Q: What is the starting design, and how does it sit on this NUDIX domain-containing protein from Aciditerrimonas ferrireducens?

Target: MSGAGPAPQGFSVLDEVAVAVGSRVAFHRLTVAGPGGERLERDVVRHPGAVAIVPVTEDGQVVLVRQYRAPVDRELLEIPAGTLDVPGESPEAAAARELEEEVGLRPGHLEELCAFYNSPGFCDERTLLFLAQDLVPVPDRRAGAEERAMTVQRLPLVDALAVLGQEGVVDGQTLLGILLARARLADRPAPGGAPARSPSGPPRA

Starting minibinder: VMPAADLSPAEQRERLRRFYTKLRAAARGTIARLRERIASGDDTPKTRQMLKDFENIERILEEYLRKVA

Computed backbone of the complex, before any changes:
Amino acid sequence: MSGAGPAPQGFSVLDEVAVAVGSRVAFHRLTVAGPGGERLERDVVRHPGAVAIVPVTEDGQVVLVRQYRAPVDRELLEIPAGTLDVPGESPEAAAARELEEEVGLRPGHLEELCAFYNSPGFCDERTLLFLAQDLVPVPDRRAGAEERAMTVQRLPLVDALAVLGQEGVVDGQTLLGILLARARLADRPAPGGAPARSPSGPPRA
Amino acid sequence: VMPAADLSPAEQRERLRRFYTKLRAAARGTIARLRERIASGDDTPKTRQMLKDFENIERILEEYLRKVA
């Protein structure tokens, strides 16, 4: 619950009204007191929160999806993600469930990488980002038109930054997830005692 | 934005070099802010892990930049 502590930089929310409610998000209007006594109106989107998952296989592949995103009217290469919309479900349980539903993988190991706000200039969406390992295939349960149309893509984790760099426009949480998963795994022995892999360079002609 | 398939190998290399350079700059800025936070009293296990992760990110990006040089 934001706003419980001291007034940050002299700002406080005075009032909030719902303007419209959609299937996953709500448009609200805030009245905000500023430090100089001003009153401001701010249009915001209220979001239930999300989990995003970087699934890494034993042989060092990352599992990504290519999914249509209506707000930008294009496909984006993304890590699996889902909304925190099940009351009482822990973020870890939500991450495991979303990974199973979207890409048919059950993680034996989940580890939180970070928490971040996606677009706090207008939306309170807060995403918990997980590394998933020890992946076991299970049936997927994709729902909705975008999930049913999406494709699943595997590529070496060490190559993922180069693939994202070639996309031209990248999904920010996917970029963050790839970077943090690479960083977290850099300090760990490779499975079977093999040396840690170096990042790949760009393709050569 | 032009698809990579329409770029020469030299142009692809330059696109990646610029991409990695921007990421390295952001990582360095984040490292500096995390060190400042820790020095000013925000010294928690989560803050320390985030610093370590971004230090590793900087090292990874240095390796990538050497490969596209």

A: Every structure and effect here is predicted, and none comes from a measurement. The binder has 69 residues; all higher numbers belong to the target. On binder helix 1, L16, F19, Y20 and L23 cover a patch around L161, G165 and L175. Helix 2 follows the target helix from L179 to D187. This design is the first reference, the running best on which each round builds.

Q: How does round 1, V1I with I60Y, fare?

A: V1, in the opening loop, touches G168, and I60, on helix 2, rests against R182. The variant is predicted to bind far worse, with no reliable placement. Tyrosine may be too bulky here, but either substitution could be responsible.

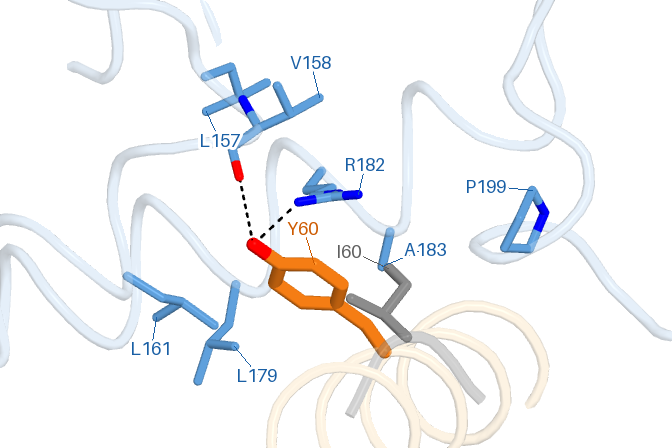
I60Y is shown near target L179, R182 and A183, with the old side chain gray, the new one orange and target residues blue. Dashes in these pictures mark polar contacts in a single prediction; some don't hold up in repeat predictions, and the text doesn't count them.

Q: What about R15Y and N56Y in round 2?

A: R15 hydrogen-bonds to the Q166 backbone, and N56 to D187 and the A183 backbone. Computed binding goes down sharply. No dependable pose emerges, perhaps because the rings cannot reproduce those polar links.

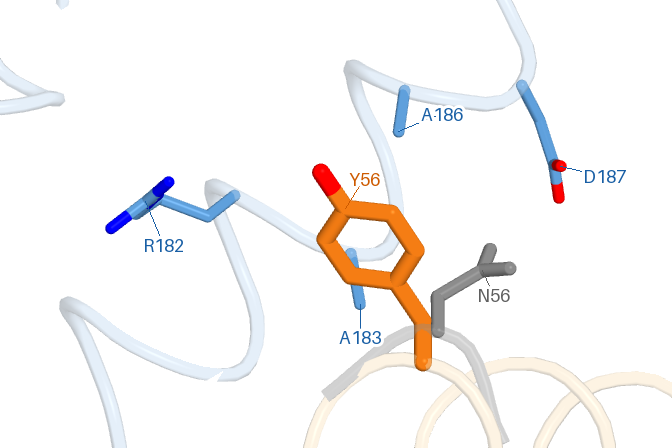
N56Y appears beside target A183 and D187.

Q: And round 3, R15T with V68W?

A: R15 holds the Q166 backbone, while V68, ending helix 2, has no lasting partner. The pair is expected to hurt. Neither new residue engages the target, and the opening loop loses contact. Threonine is probably too short to replace arginine.

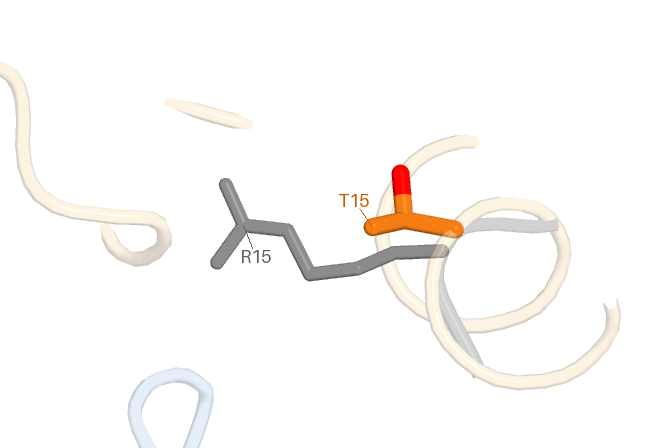
R15T is shown with the old binder overlaid on the new pose and no target residue close enough to draw.

Q: Round 4 combines R13K and L16R. What happens?

A: R13, on helix 1, makes no regular contact; L16 nestles against A162, G165 and Q166. This is predicted to destabilize the complex. The binder shifts, and R16 keeps only G165, suggesting that a long, charged side chain suits this patch poorly.

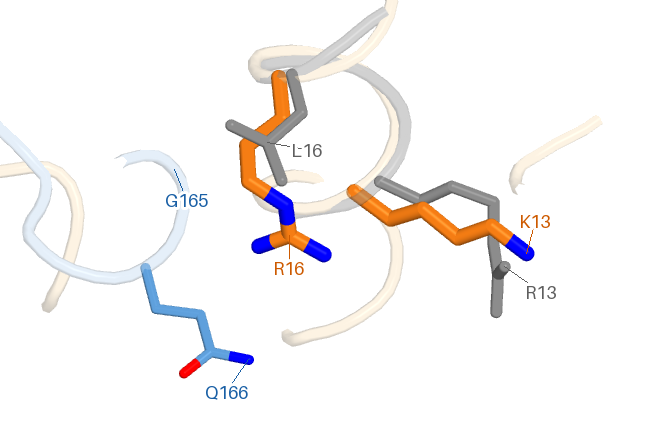
L16R and R13K are shown with target G165 and Q166, the old binder overlaid on the new pose.

Q: What do Q12R and K52R do in round 5?

A: Q12, on helix 1, grazes Q166, and K52, on helix 2, forms a salt bridge with D187. Computed binding goes up, and both substitutions enter the reference. R12 lies against Q166 and A205 and hydrogen-bonds to Q166 through its own backbone, while R52 has no steady partner in this model. L23 also reaches L161. R12 seems the likelier contributor, though neither substitution is tested alone.

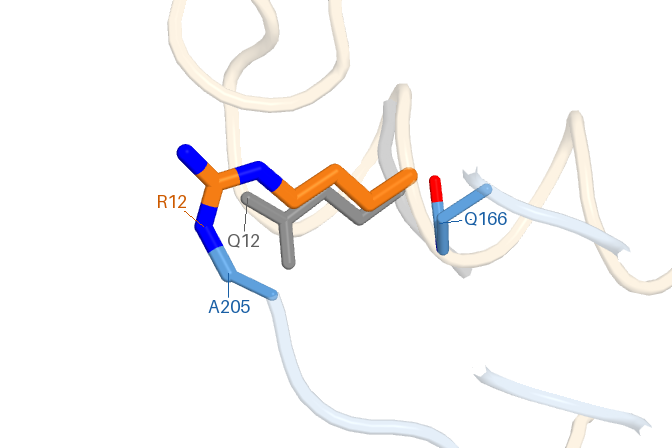
Q12R appears with target Q166 and A205.

Q: How about R13F with R15H in round 6?

A: R13 is free of the target, whereas R15 touches Q166 and bonds to its backbone. The design is predicted to bind far worse. Neither ring finds a partner, the pose moves, and R12 loses its hydrogen bond. Arginine's reach at 15 again seems important.

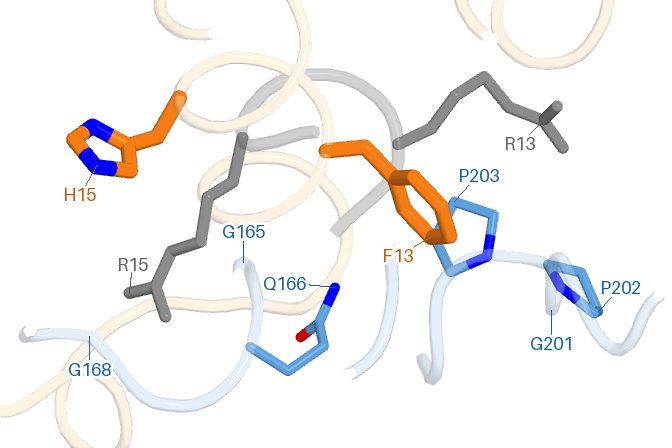
R15H and R13F are shown with target G165, Q166 and G168.

Q: And D53S with I60V in round 7?

A: D53, on helix 2, touches L180 and pairs with the charge of R184; I60 leans on R182. These substitutions are expected to hurt badly. The placement becomes uncertain, plausibly because serine gives up the salt bridge and valine offers less packing surface.

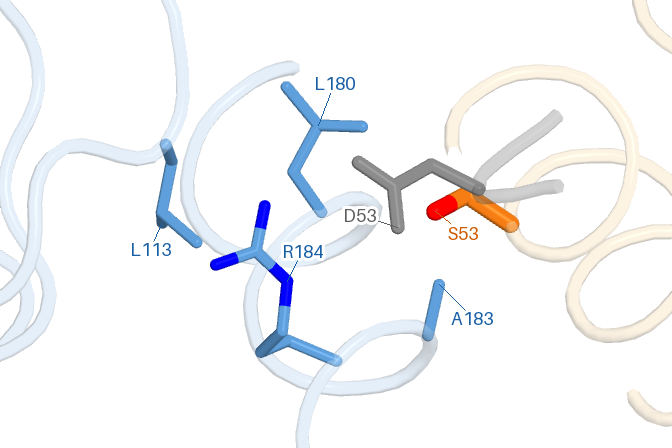
D53S appears near target L180 and R184.

Q: What comes of round 8, A4Q and L16S?

A: A4, in the loop, touches Q166, and L16 covers A162, G165 and Q166. Computed binding falls steeply. Q4 bonds to the E167 backbone, but S16 retains only G165, and the shifted binder loses the R12 and R15 bonds to Q166. Losing leucine's nonpolar bulk is a likely cause.

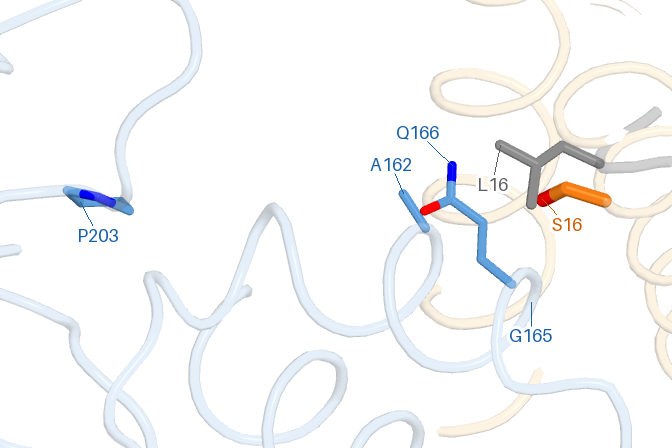
L16S is shown by target A162, G165 and Q166.

Q: Round 9 brings F19L and D53E. With what effect?

A: F19 lies across L161, L164 and G165, and D53 bridges to R184. The pair is predicted to destabilize the complex greatly, leaving no trustworthy pose. Both substitutions preserve broad chemical character, so shape or length probably matters at one or both sites.

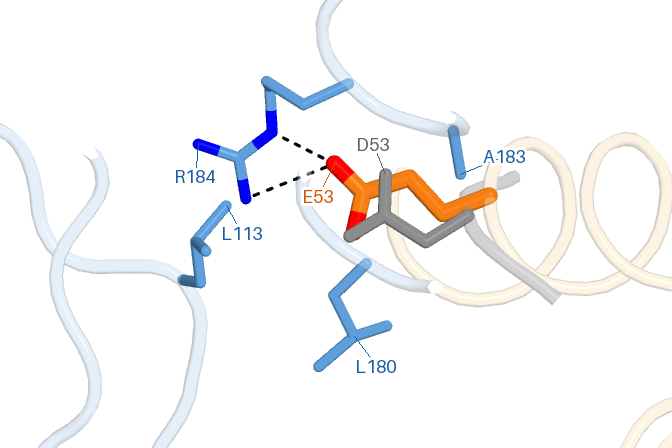
D53E appears alongside target L180 and R184.

Q: What about V1K and Y20M in round 10?

A: V1 meets G168, and Y20 meets L161. The variant is predicted to bind much worse. M20 still touches L161, but K1 is unengaged, the binder moves, and A4 and R12 let go of Q166. Either original residue may help position this end.

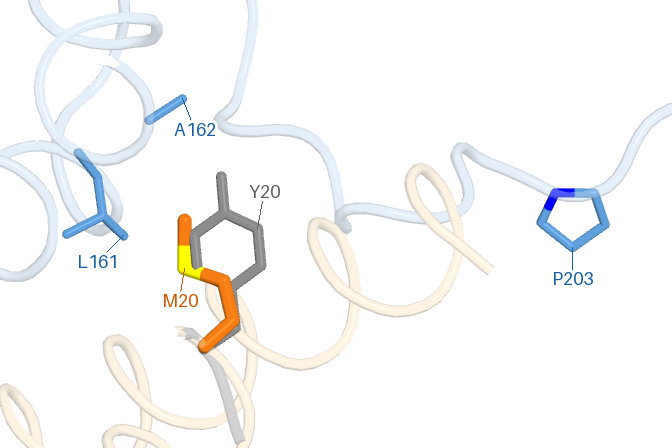
Y20M is shown near target L161 and A162.

Q: And round 11, L16K with D53S?

A: L16 occupies the patch around G165, and D53 pairs with R184. Computed binding drops heavily, and no pose is convincing. Presumably both helices lose an anchor.

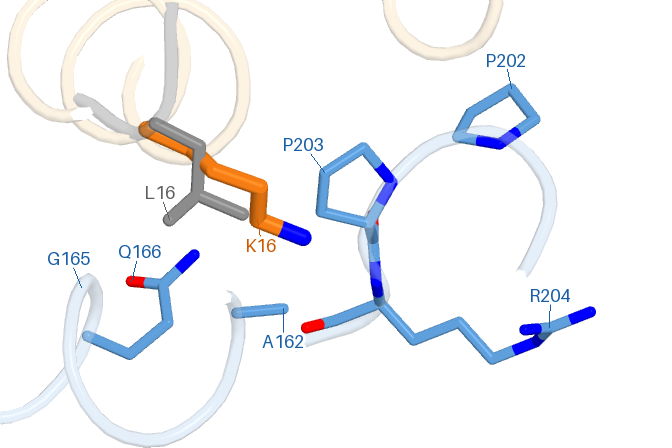
L16K, overlaid on the earlier design's pose, appears with target A162, G165 and Q166.

Q: How do R12F and Y64D fare in round 12?

A: R12 contacts Q166 and A205. Y64, on helix 2, touches L161 and P199 and hydrogen-bonds to R182 and the V158 backbone. The change is expected to hurt. F12 stays against Q166 without the hydrogen bond, and D64 forms a salt bridge with R182. That bridge apparently cannot offset the losses, which include some packing by L16, F19 and L23.

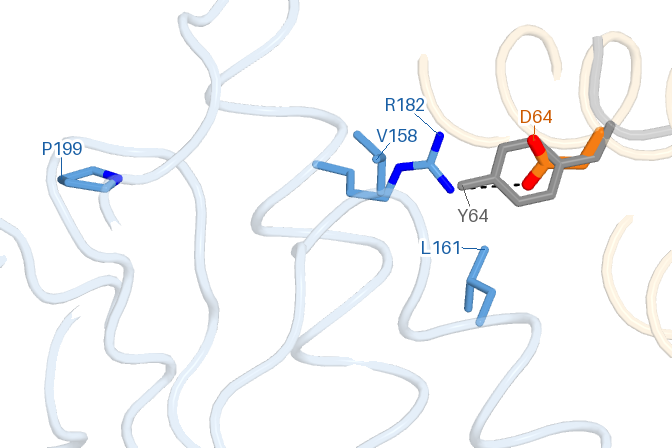
Y64D is shown among target V158, L161, R182 and P199.

Q: What of I57Y and K67L in round 13?

A: On helix 2, I57 sits against L179 and A183, while K67 touches S200 and G201 and bonds to the P199 backbone. Severe destabilization of the complex is predicted, with no clear pose. Tyrosine may crowd the isoleucine's site, and leucine's side chain cannot hydrogen-bond.

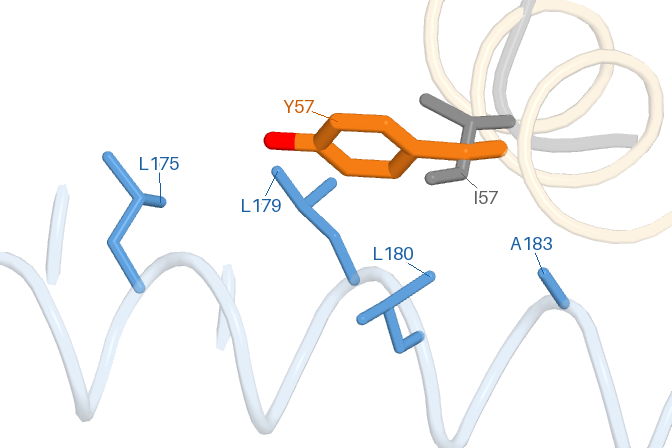
I57Y, overlaid on the earlier design's pose, appears near target L179, L180 and A183.

Q: And F54W with Y64H in round 14?

A: F54, on helix 2, only brushes L180; Y64 contacts V158, L161, R182 and P199. This design is predicted to bind better and becomes the reference. W54 packs against L176, and H64 keeps only the R182 hydrogen bond. Tryptophan's larger ring may cover more hydrophobic surface, though the two effects cannot be separated.

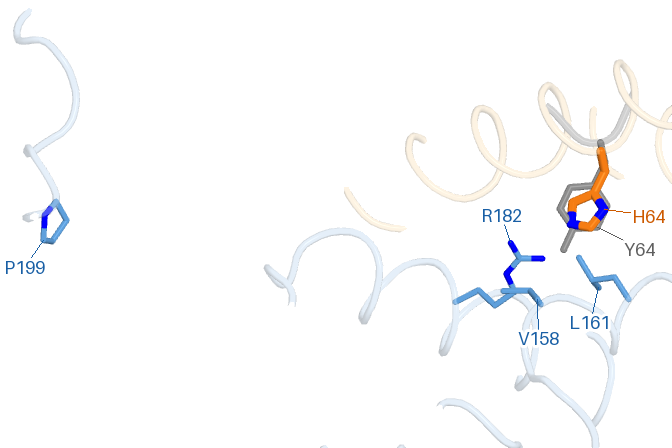
Y64H is shown with target V158, L161, R182 and P199.

Q: Round 15 has R12N and F19H. What follows?

A: R12 holds Q166, and F19 now rests on G165 and L175. Computed binding goes down a long way. N12 scarcely reaches Q166, and H19 keeps G165 but loses L175. Smaller, polar side chains probably cover these surfaces less well.

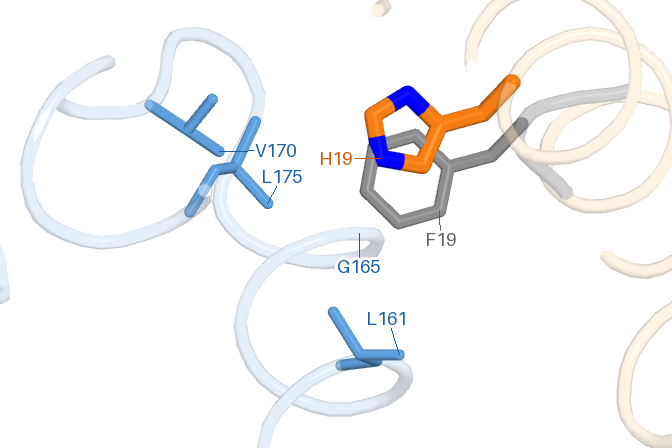
F19H appears near target G165 and L175.

Q: What about F19Y and R59K in round 16?

A: F19 touches G165 and L175, while R59, on helix 2, skims A186. Computed binding is essentially unchanged, so the reference stays. Y19 contacts L161 and G165 and bonds to the L161 backbone; K59 has no lasting contact. The new bond may balance the loss of L175.

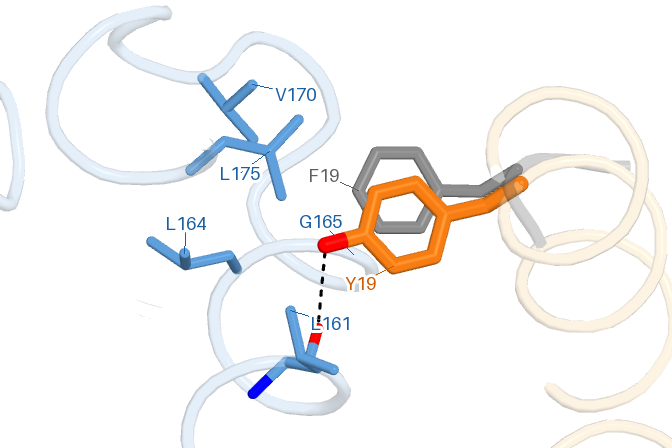
F19Y is shown beside target L161, G165 and L175.

Q: Which design is best overall?

A: The round 14 design, carrying Q12R, K52R, F54W and Y64H, is predicted to bind far better than the start. Its interface is modelled with confidence, and here R52 does form a salt bridge with D187, although that contact is absent in round 5.

Final sequence: VMPAADLSPAERRERLRRFYTKLRAAARGTIARLRERIASGDDTPKTRQMLRDWENIERILEEHLRKVA

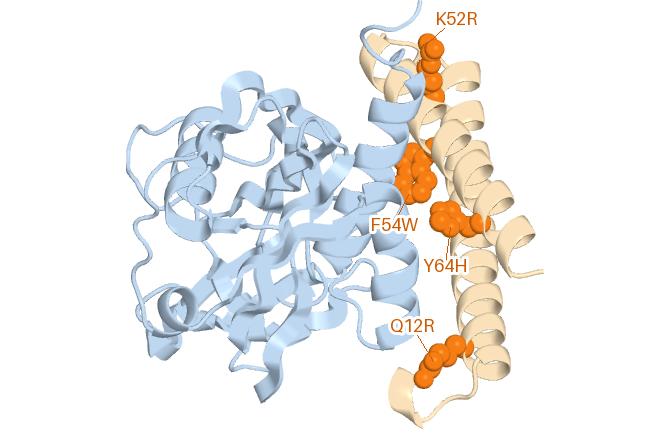
The whole final complex shows the target in pale blue and the binder in pale orange, with substituted side chains as orange spheres.

Q: What does this target want from a binder?

A: Since substitutions come in pairs, preferences at single positions are inferences. On binder helix 1, the predictions favor arginines at 12 and 15 against target Q166, leucine at 16, and phenylalanine or tyrosine at 19 over G165. On helix 2, they favor D53 opposite R184, tryptophan at 54 against L176, N56 bonding to A183 and D187, isoleucines at 57 and 60, and a hydrogen-bonding ring at 64 beside R182. They disfavor charged or small polar residues at 16, replacing R15 or D53, and tyrosine at 56, 57 or 60.